The target is the archaeal cold-shock DNA-binding domain-containing protein (CspA).

Target sequence: MPQGTVKWFNRVKGFGFIEKEDGNDVFVHKSDVSGTIDEGDEVEYELGESPDGRACATNVSKVE

Starting nanobody, numbered sequentially along the chain: EVKLVESGGGLVQPGGSLRLSCAASGFAVSEYLIGWYRQTPGKQRDLVADITSEGNIYYGDSVKGRFTISRDNTKNTVYLQMNSLKPEDTAVYYCARLDTYETGWYLYWGQGTQVTVSS

Co-folded model of the target and the binder:
């Protein structure tokens, strides 16, 4: 699975962004996260797509 | 009533510039993530840029360094400044508001504005 770093995560609104290895960001919602994540965490994830066509990270979990 | 109205599209030559506007009513743009997307026929809508309520900004790969998203809270409007336009930037551009809830999320879309980059 690809790995990235949580760039920012708003726990109140329940979403944030993961910086991918290529330096680009992907959206993540808390409903696609196992456990909790916060800024600076390393995560593994899958690239997915919402019904509306927005690229998003799915199956997100903290590494280790 | 929530509305998003895009404007500022048009025909422009390669290398040119346009500024798109997303005028919101029924909510404050400062309270939501607002994003710009674009769609070519037969393809899904692709993220161009986001600005969060906290002011964090995220760009798609193909537009980094050329496009700038900004927000004017007093006009309740989000802008997309597009510079160094290429034919590949030709698309319908939409703005959208991210709505979130405990079990998921949803995008509330505007109607779109056409941008055509051609000689």
């Amino acid at each position: 699975m690809p790995q990235g770093t949580v760039k920012w995560f708003n726990r109140v609104k329940g979403f944030g962004f993961i910086e991918k290895e290529d330096g680009n960001d992907v959206f993540v919602h808390k409903s696609d996260v196992s456990g909790t994540i916060d800024e600076g965490d390393e995560v593994e994830y899958e690239l997915g797509e919402s019904p509306d066509g927005r690229a998003c990270a799915t199956n997100v979990s903290k590494v280790e | 009533e929530v509305k998003l109205v895009e404007s500022g599209g048009g025909l422009v030559q390669p290398g040119g510039s346009l500024r798109l506007s997303c005028a919101a009513s029924g909510f404050a743009v400062s309270e939501y993530l607002i994003g710009w997307y674009r769609q070519t026929p037969g393809k899904q809508r692709d993220l161009v840029a986001d600005i969060t309520s906290e002011g964090n900004i995220y760009y798609g790969d193909s537009v980094k360094g050329r496009f700038t998203i900004s927000r004017d809270n007093t006009k309740n409007t989000v802008y997309l400044q597009m510079n160094s336009l290429k034919p590949e930037d030709t698309a319908v551009y939409y703005c959208a508001r991210l709505d979130t809830y405990e079990t998921g999320w949803y995008l509330y879309w505007g109607q779109g504005t056409q941008v055509t980059v051609s000689s």

All structures and binding outcomes here are predictions from modelling, not measurements.

Together, E31W, Y101D and G104Y leave the binder's predicted hold looser than that of the starting design, which remains the reference. The original residues form backbone hydrogen bonds, E31 to target K13, and Y101 and G104 to target H29. The mutant cannot be placed reliably, so the cause is unresolved.

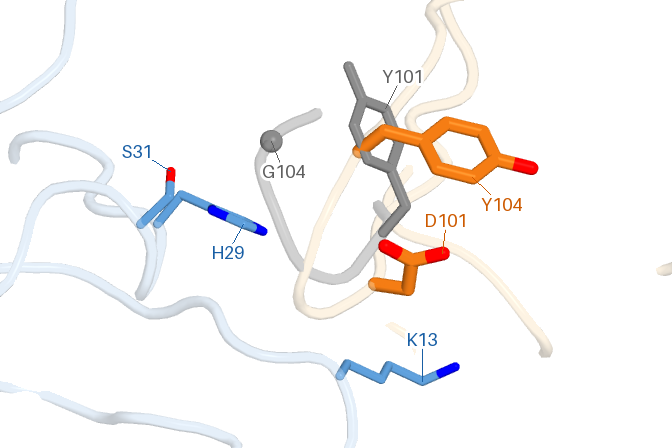
Y101D and G104Y are overlaid on the reference pose near target K13, H29 and S31, with old side chains gray, new ones orange and target residues blue. Throughout, dashed lines are the polar contacts of just the one model drawn; some don't hold up in repeat predictions, and the text doesn't count them.

The binder bearing Y101Q and L107K is predicted to engage less tightly than the reference. Its pose is uncertain, but L107 in CDR3 lies against target R54, where a lysine might meet charge repulsion.

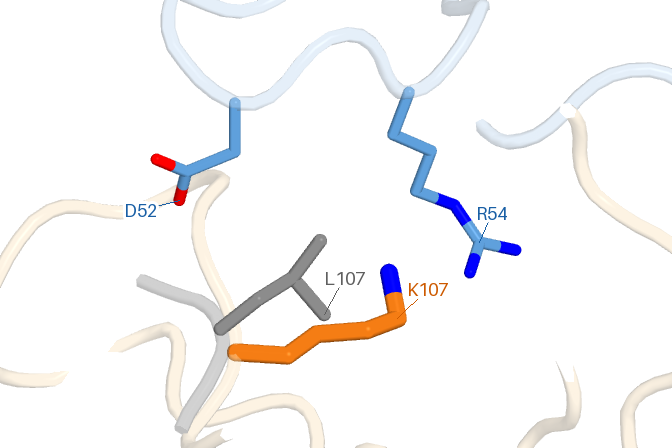
L107K is overlaid on the reference pose beside target D52 and R54.

The binder is altered by Y58R and E102R, and its modelled grip loosens. In the reference, Y58 rests on target K7, F17 and D25, while E102 forms a salt bridge with target K30. No dependable pose emerges, though both arginines would bring positive charge near a lysine.

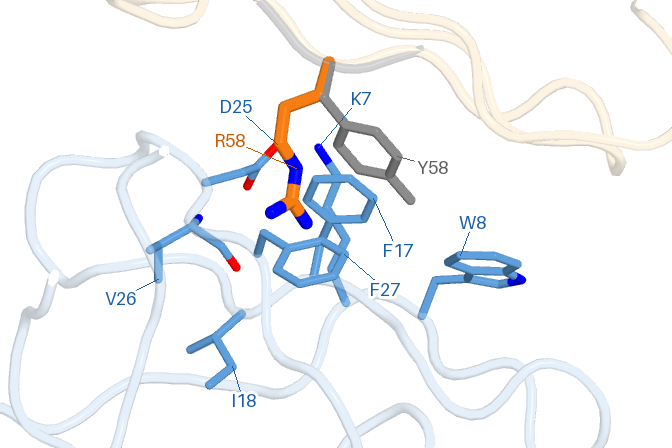
Y58R is superimposed on the reference pose near target K7, W8, F17 and D25.

E54L, G104L and L107N make for a worse predicted binder, with no settled placement. Leucine cannot reproduce the hydrogen bond from binder E54 to target N10, but the changes beside target H29 and R54 may matter as much.

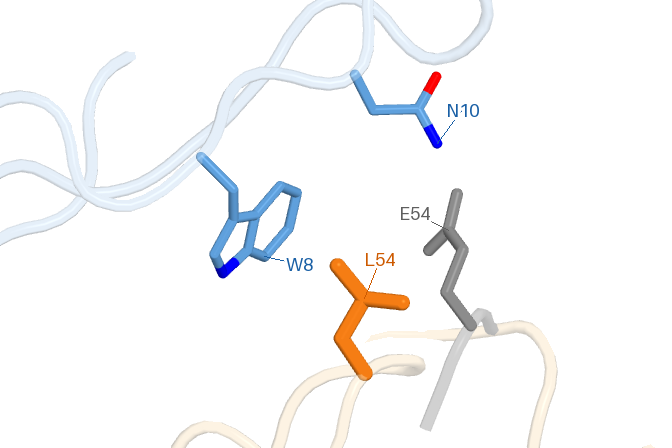
E54L is shown with target W8 and N10.

L33D alone is expected to impair binding. This CDR1 leucine sits on target F15 and F17. The mutant's geometry is uncertain, but burying a carboxylate against aromatic rings would plausibly cost both hydration and hydrophobic contact.

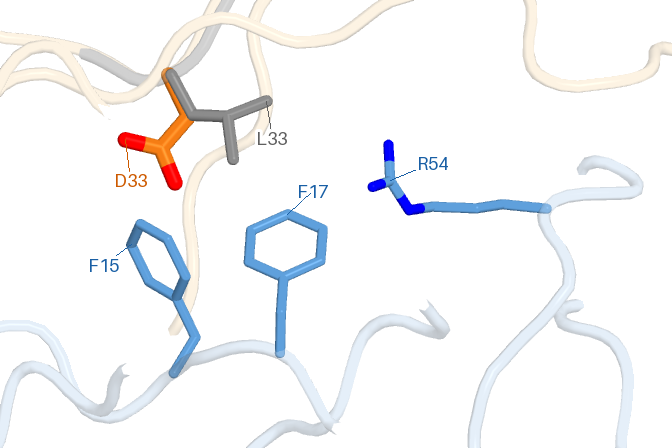
L33D is overlaid on the reference pose near target F15, F17 and R54.

N56L, Y58F and E102D leave the predicted hold tighter. In CDR2, L56 lies against target W8, which asparagine only grazes, and F58 also reaches that ring. D102 preserves the salt bridge to target K30. Better nonpolar cover of the tryptophan is a likely explanation, although no replacement is tested alone. This mutant becomes the reference.

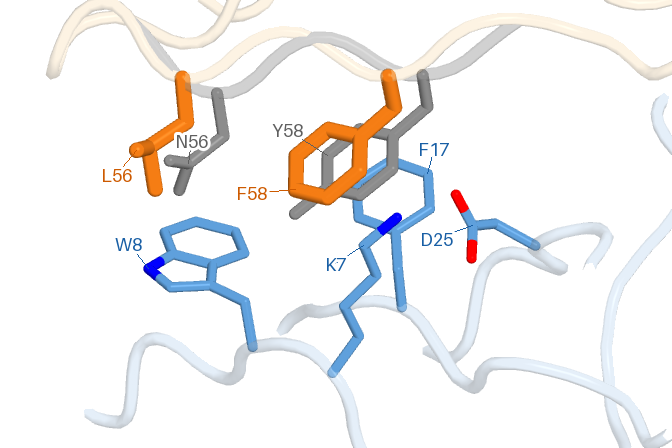
Y58F and N56L are shown with target K7, W8, F17 and D25.

With L98Y and Y106N, the binder is computed to engage about as tightly as the reference. Y98 keeps contact with target F27 but trades target F15 for packing and a hydrogen bond with R54, while N106 merely brushes target D52. Gains and losses may cancel, and neither replacement is kept.

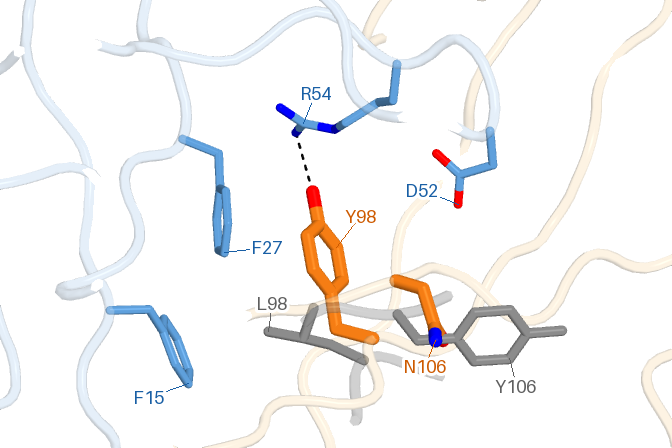
L98Y and Y106N appear with target F15, F27, D52 and R54.

The binder next receives T52V, I57T and L107T, and its predicted grip tightens greatly. V52 extends its contact from target W8 to F15, while T57 only skims target K7. Where L107 simply leans on target D52 and R54, T107 hydrogen-bonds to both. Elsewhere, binder L33 reaches target F27, and framework R45 pairs its backbone with target G53. The combination appears to match nonpolar groups to rings and a hydroxyl to charged residues. All three replacements are carried forward.

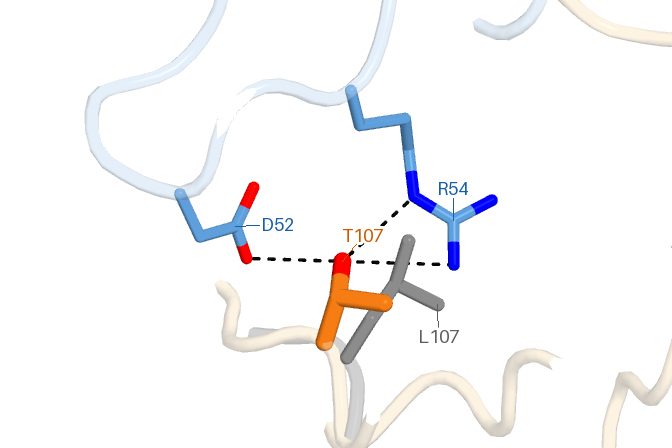
L107T is shown beside target D52 and R54.

G104Y and Y106S make for a better predicted binder and join the reference. Y104 has only glancing contact with target H29, and position 106 stays marginal to target D52. Hydrogen bonds from CDR3 to target H29 and K13 actually disappear, so the contacts do not explain the gain. G104Y, also present in the first mutant, is evidently acceptable in this setting.

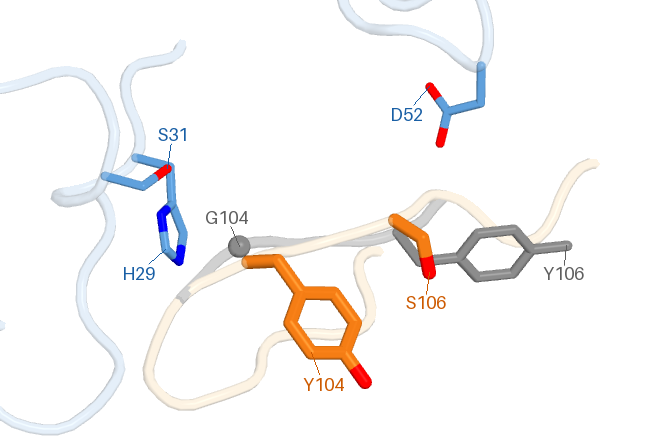
G104Y and Y106S appear with target H29, S31 and D52.

Y101V is expected to improve binding, and is retained. The tyrosine scarcely meets target H29, and the valine has no persistent partner. The benefit may be indirect, since binder W105 gains a hydrogen bond to target S31.

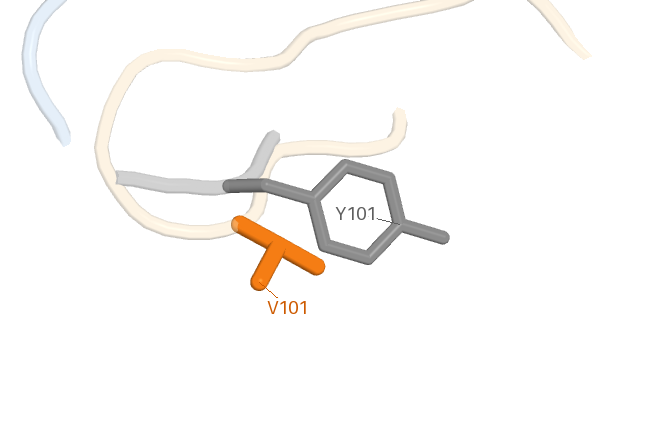
Y101V is shown with no target residue near enough to draw.

E54H and W105Q leave the modelled hold far looser. W105 spans target F27, H29, S50, R54 and C56 and bonds to S31, whereas glutamine makes no lasting contact. H54 stays on target W8 but loses the bond to N10. Removal of the broad indole ring is the likelier cause, though the two effects are not separated.

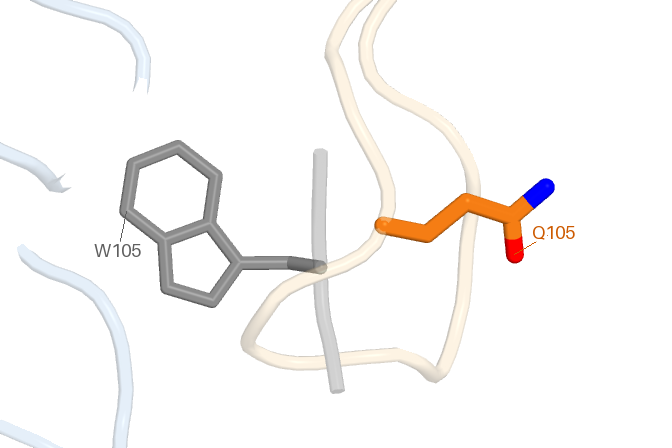
W105Q is shown with the earlier binder laid onto the new pose and no target residue within drawing range.

The binder bearing D102E and T107L, both returns to starting residues, is predicted to engage far less tightly. E102 makes a salt bridge with target K30, which D102 now hardly reaches. L107 keeps a backbone bond to target D52 but lacks threonine's side-chain bonds to D52 and R54, and binder R45 loses its pairing with target G53. The salt bridge seemingly cannot offset these losses.

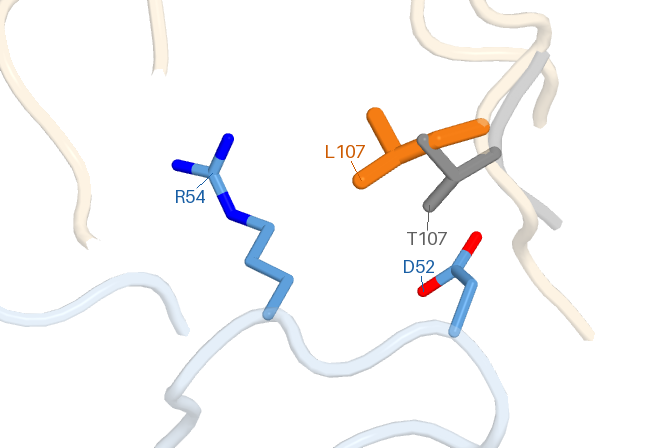
T107L is shown beside target D52 and R54.

The binder is altered by S53R, S106K and T107I, and its computed grip loosens sharply. R53 puts a like charge near target K13, where serine offers a hydrogen bond, and K106 finds no stable partner. I107 is branched like threonine, yet touches target D52 and R54 without hydrogen bonding, again suggesting a role for the hydroxyl.

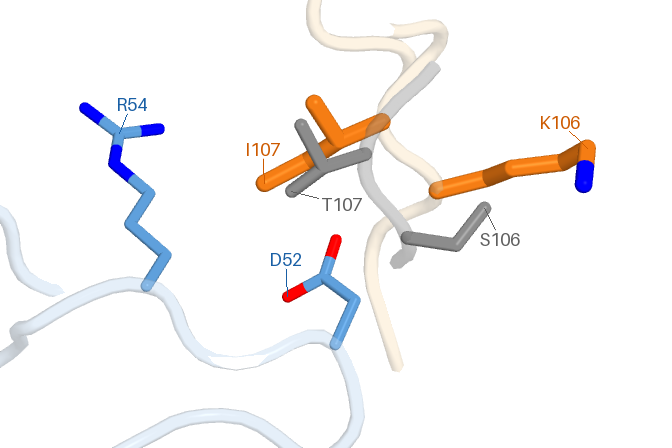
T107I and S106K appear with target D52 and R54.

L33F, V52I and S106N make for a much worse predicted binder. F33 leaves target F17 and F27 for W8 and K13, I52 loses target F15, and N106 has no regular contact. Binder Y37 and D50 also lose their polar links to target R54. The larger side chains may fit the aromatic surface poorly despite being hydrophobic.

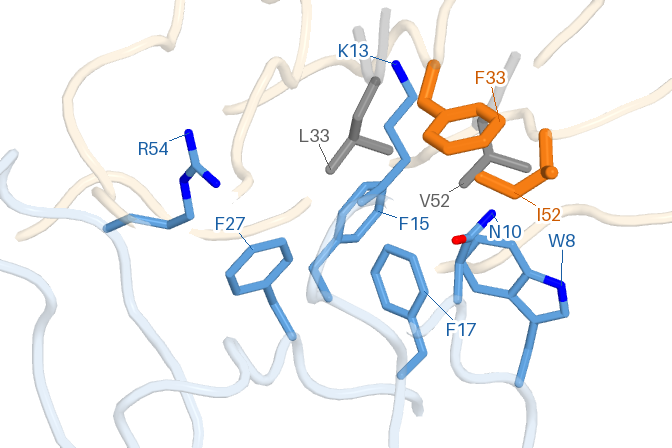
L33F and V52I are shown among target W8, K13, F15, F17 and F27.

D50F, F58V and W105L are expected to impair binding severely. F50 still meets target F17 but forfeits the salt bridge to R54, and V58 no longer reaches target W8. L105 contacts target F15, F27 and H29 but gives up S31, S50, R54 and C56. Any of these losses could contribute.

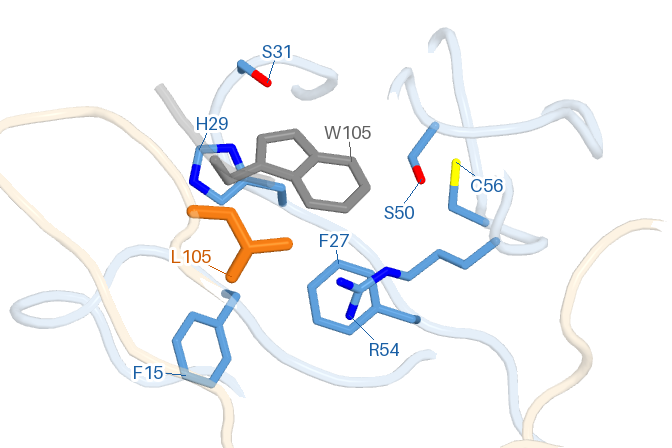
W105L is shown among target F15, F27, H29, S31, S50, R54 and C56.

R97K and L98P leave the predicted hold much looser. Direct contacts change little: position 97 still grazes target R54, and position 98 still meets target F15 and F27. Proline may instead distort the base of CDR3, which would fit the more distant losses between binder D50, V52 and S53 and target R54, F15 and K13, respectively.

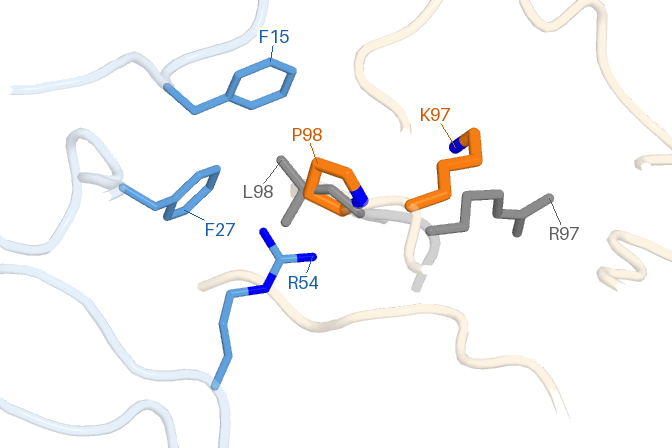
L98P and R97K appear with target F15, F27 and R54.

The binder bearing V52F alone is predicted to engage far less tightly than the reference. Valine fits against target W8 and F15, where a phenyl ring may be too bulky, although the mutant yields no trustworthy pose to confirm this.

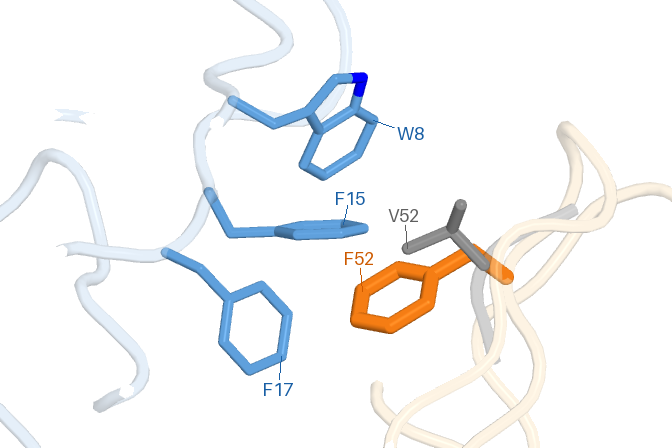
V52F is shown with target W8, F15 and F17.

The best design overall carries T52V, N56L, I57T, Y58F, Y101V, E102D, G104Y, Y106S and L107T, and is predicted to bind far better than the starting nanobody.

Final sequence: EVKLVESGGGLVQPGGSLRLSCAASGFAVSEYLIGWYRQTPGKQRDLVADIVSEGLTFYGDSVKGRFTISRDNTKNTVYLQMNSLKPEDTAVYYCARLDTVDTYWSTYWGQGTQVTVSS

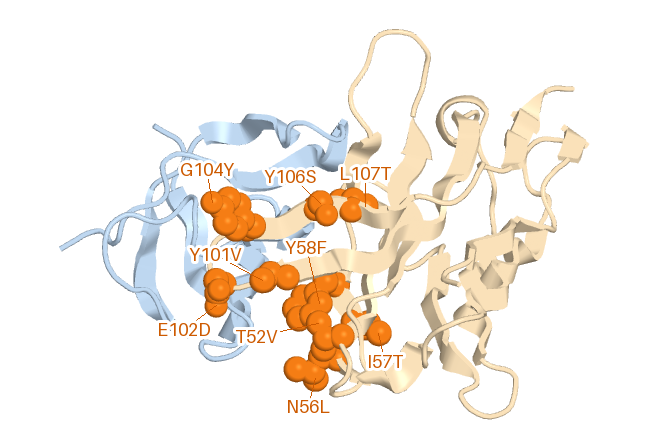
The final complex shows the target in pale blue and the binder in pale orange, with side chains that differ from the start as orange spheres.

The predictions favor a binder that covers the target's aromatic surface of W8, F15, F17 and F27 with nonpolar side chains of suitable size: leucine at binder positions 33, 56 and 98, valine at 52 and phenylalanine at 58. Tryptophan at 105 extends this cover toward target H29 and C56, while position 101 does better with valine than tyrosine despite lacking a steady contact.

Around that core, they favor matched polar partners. Binder T107 hydrogen-bonds to target D52 and R54, and binder Y37 and D50 also hold that arginine. Binder S53 and E54 bond to target K13 and N10, and the backbones of binder R45 and Y59 pair with target strands.

The predictions disfavor a negative charge at binder position 33 and an aromatic ring at 52. With less certainty, because these replacements come in combinations, they also argue against smaller residues at 105, loss of the hydroxyl at 107, proline at 98, and new positive charges beside the target's lysines or R54.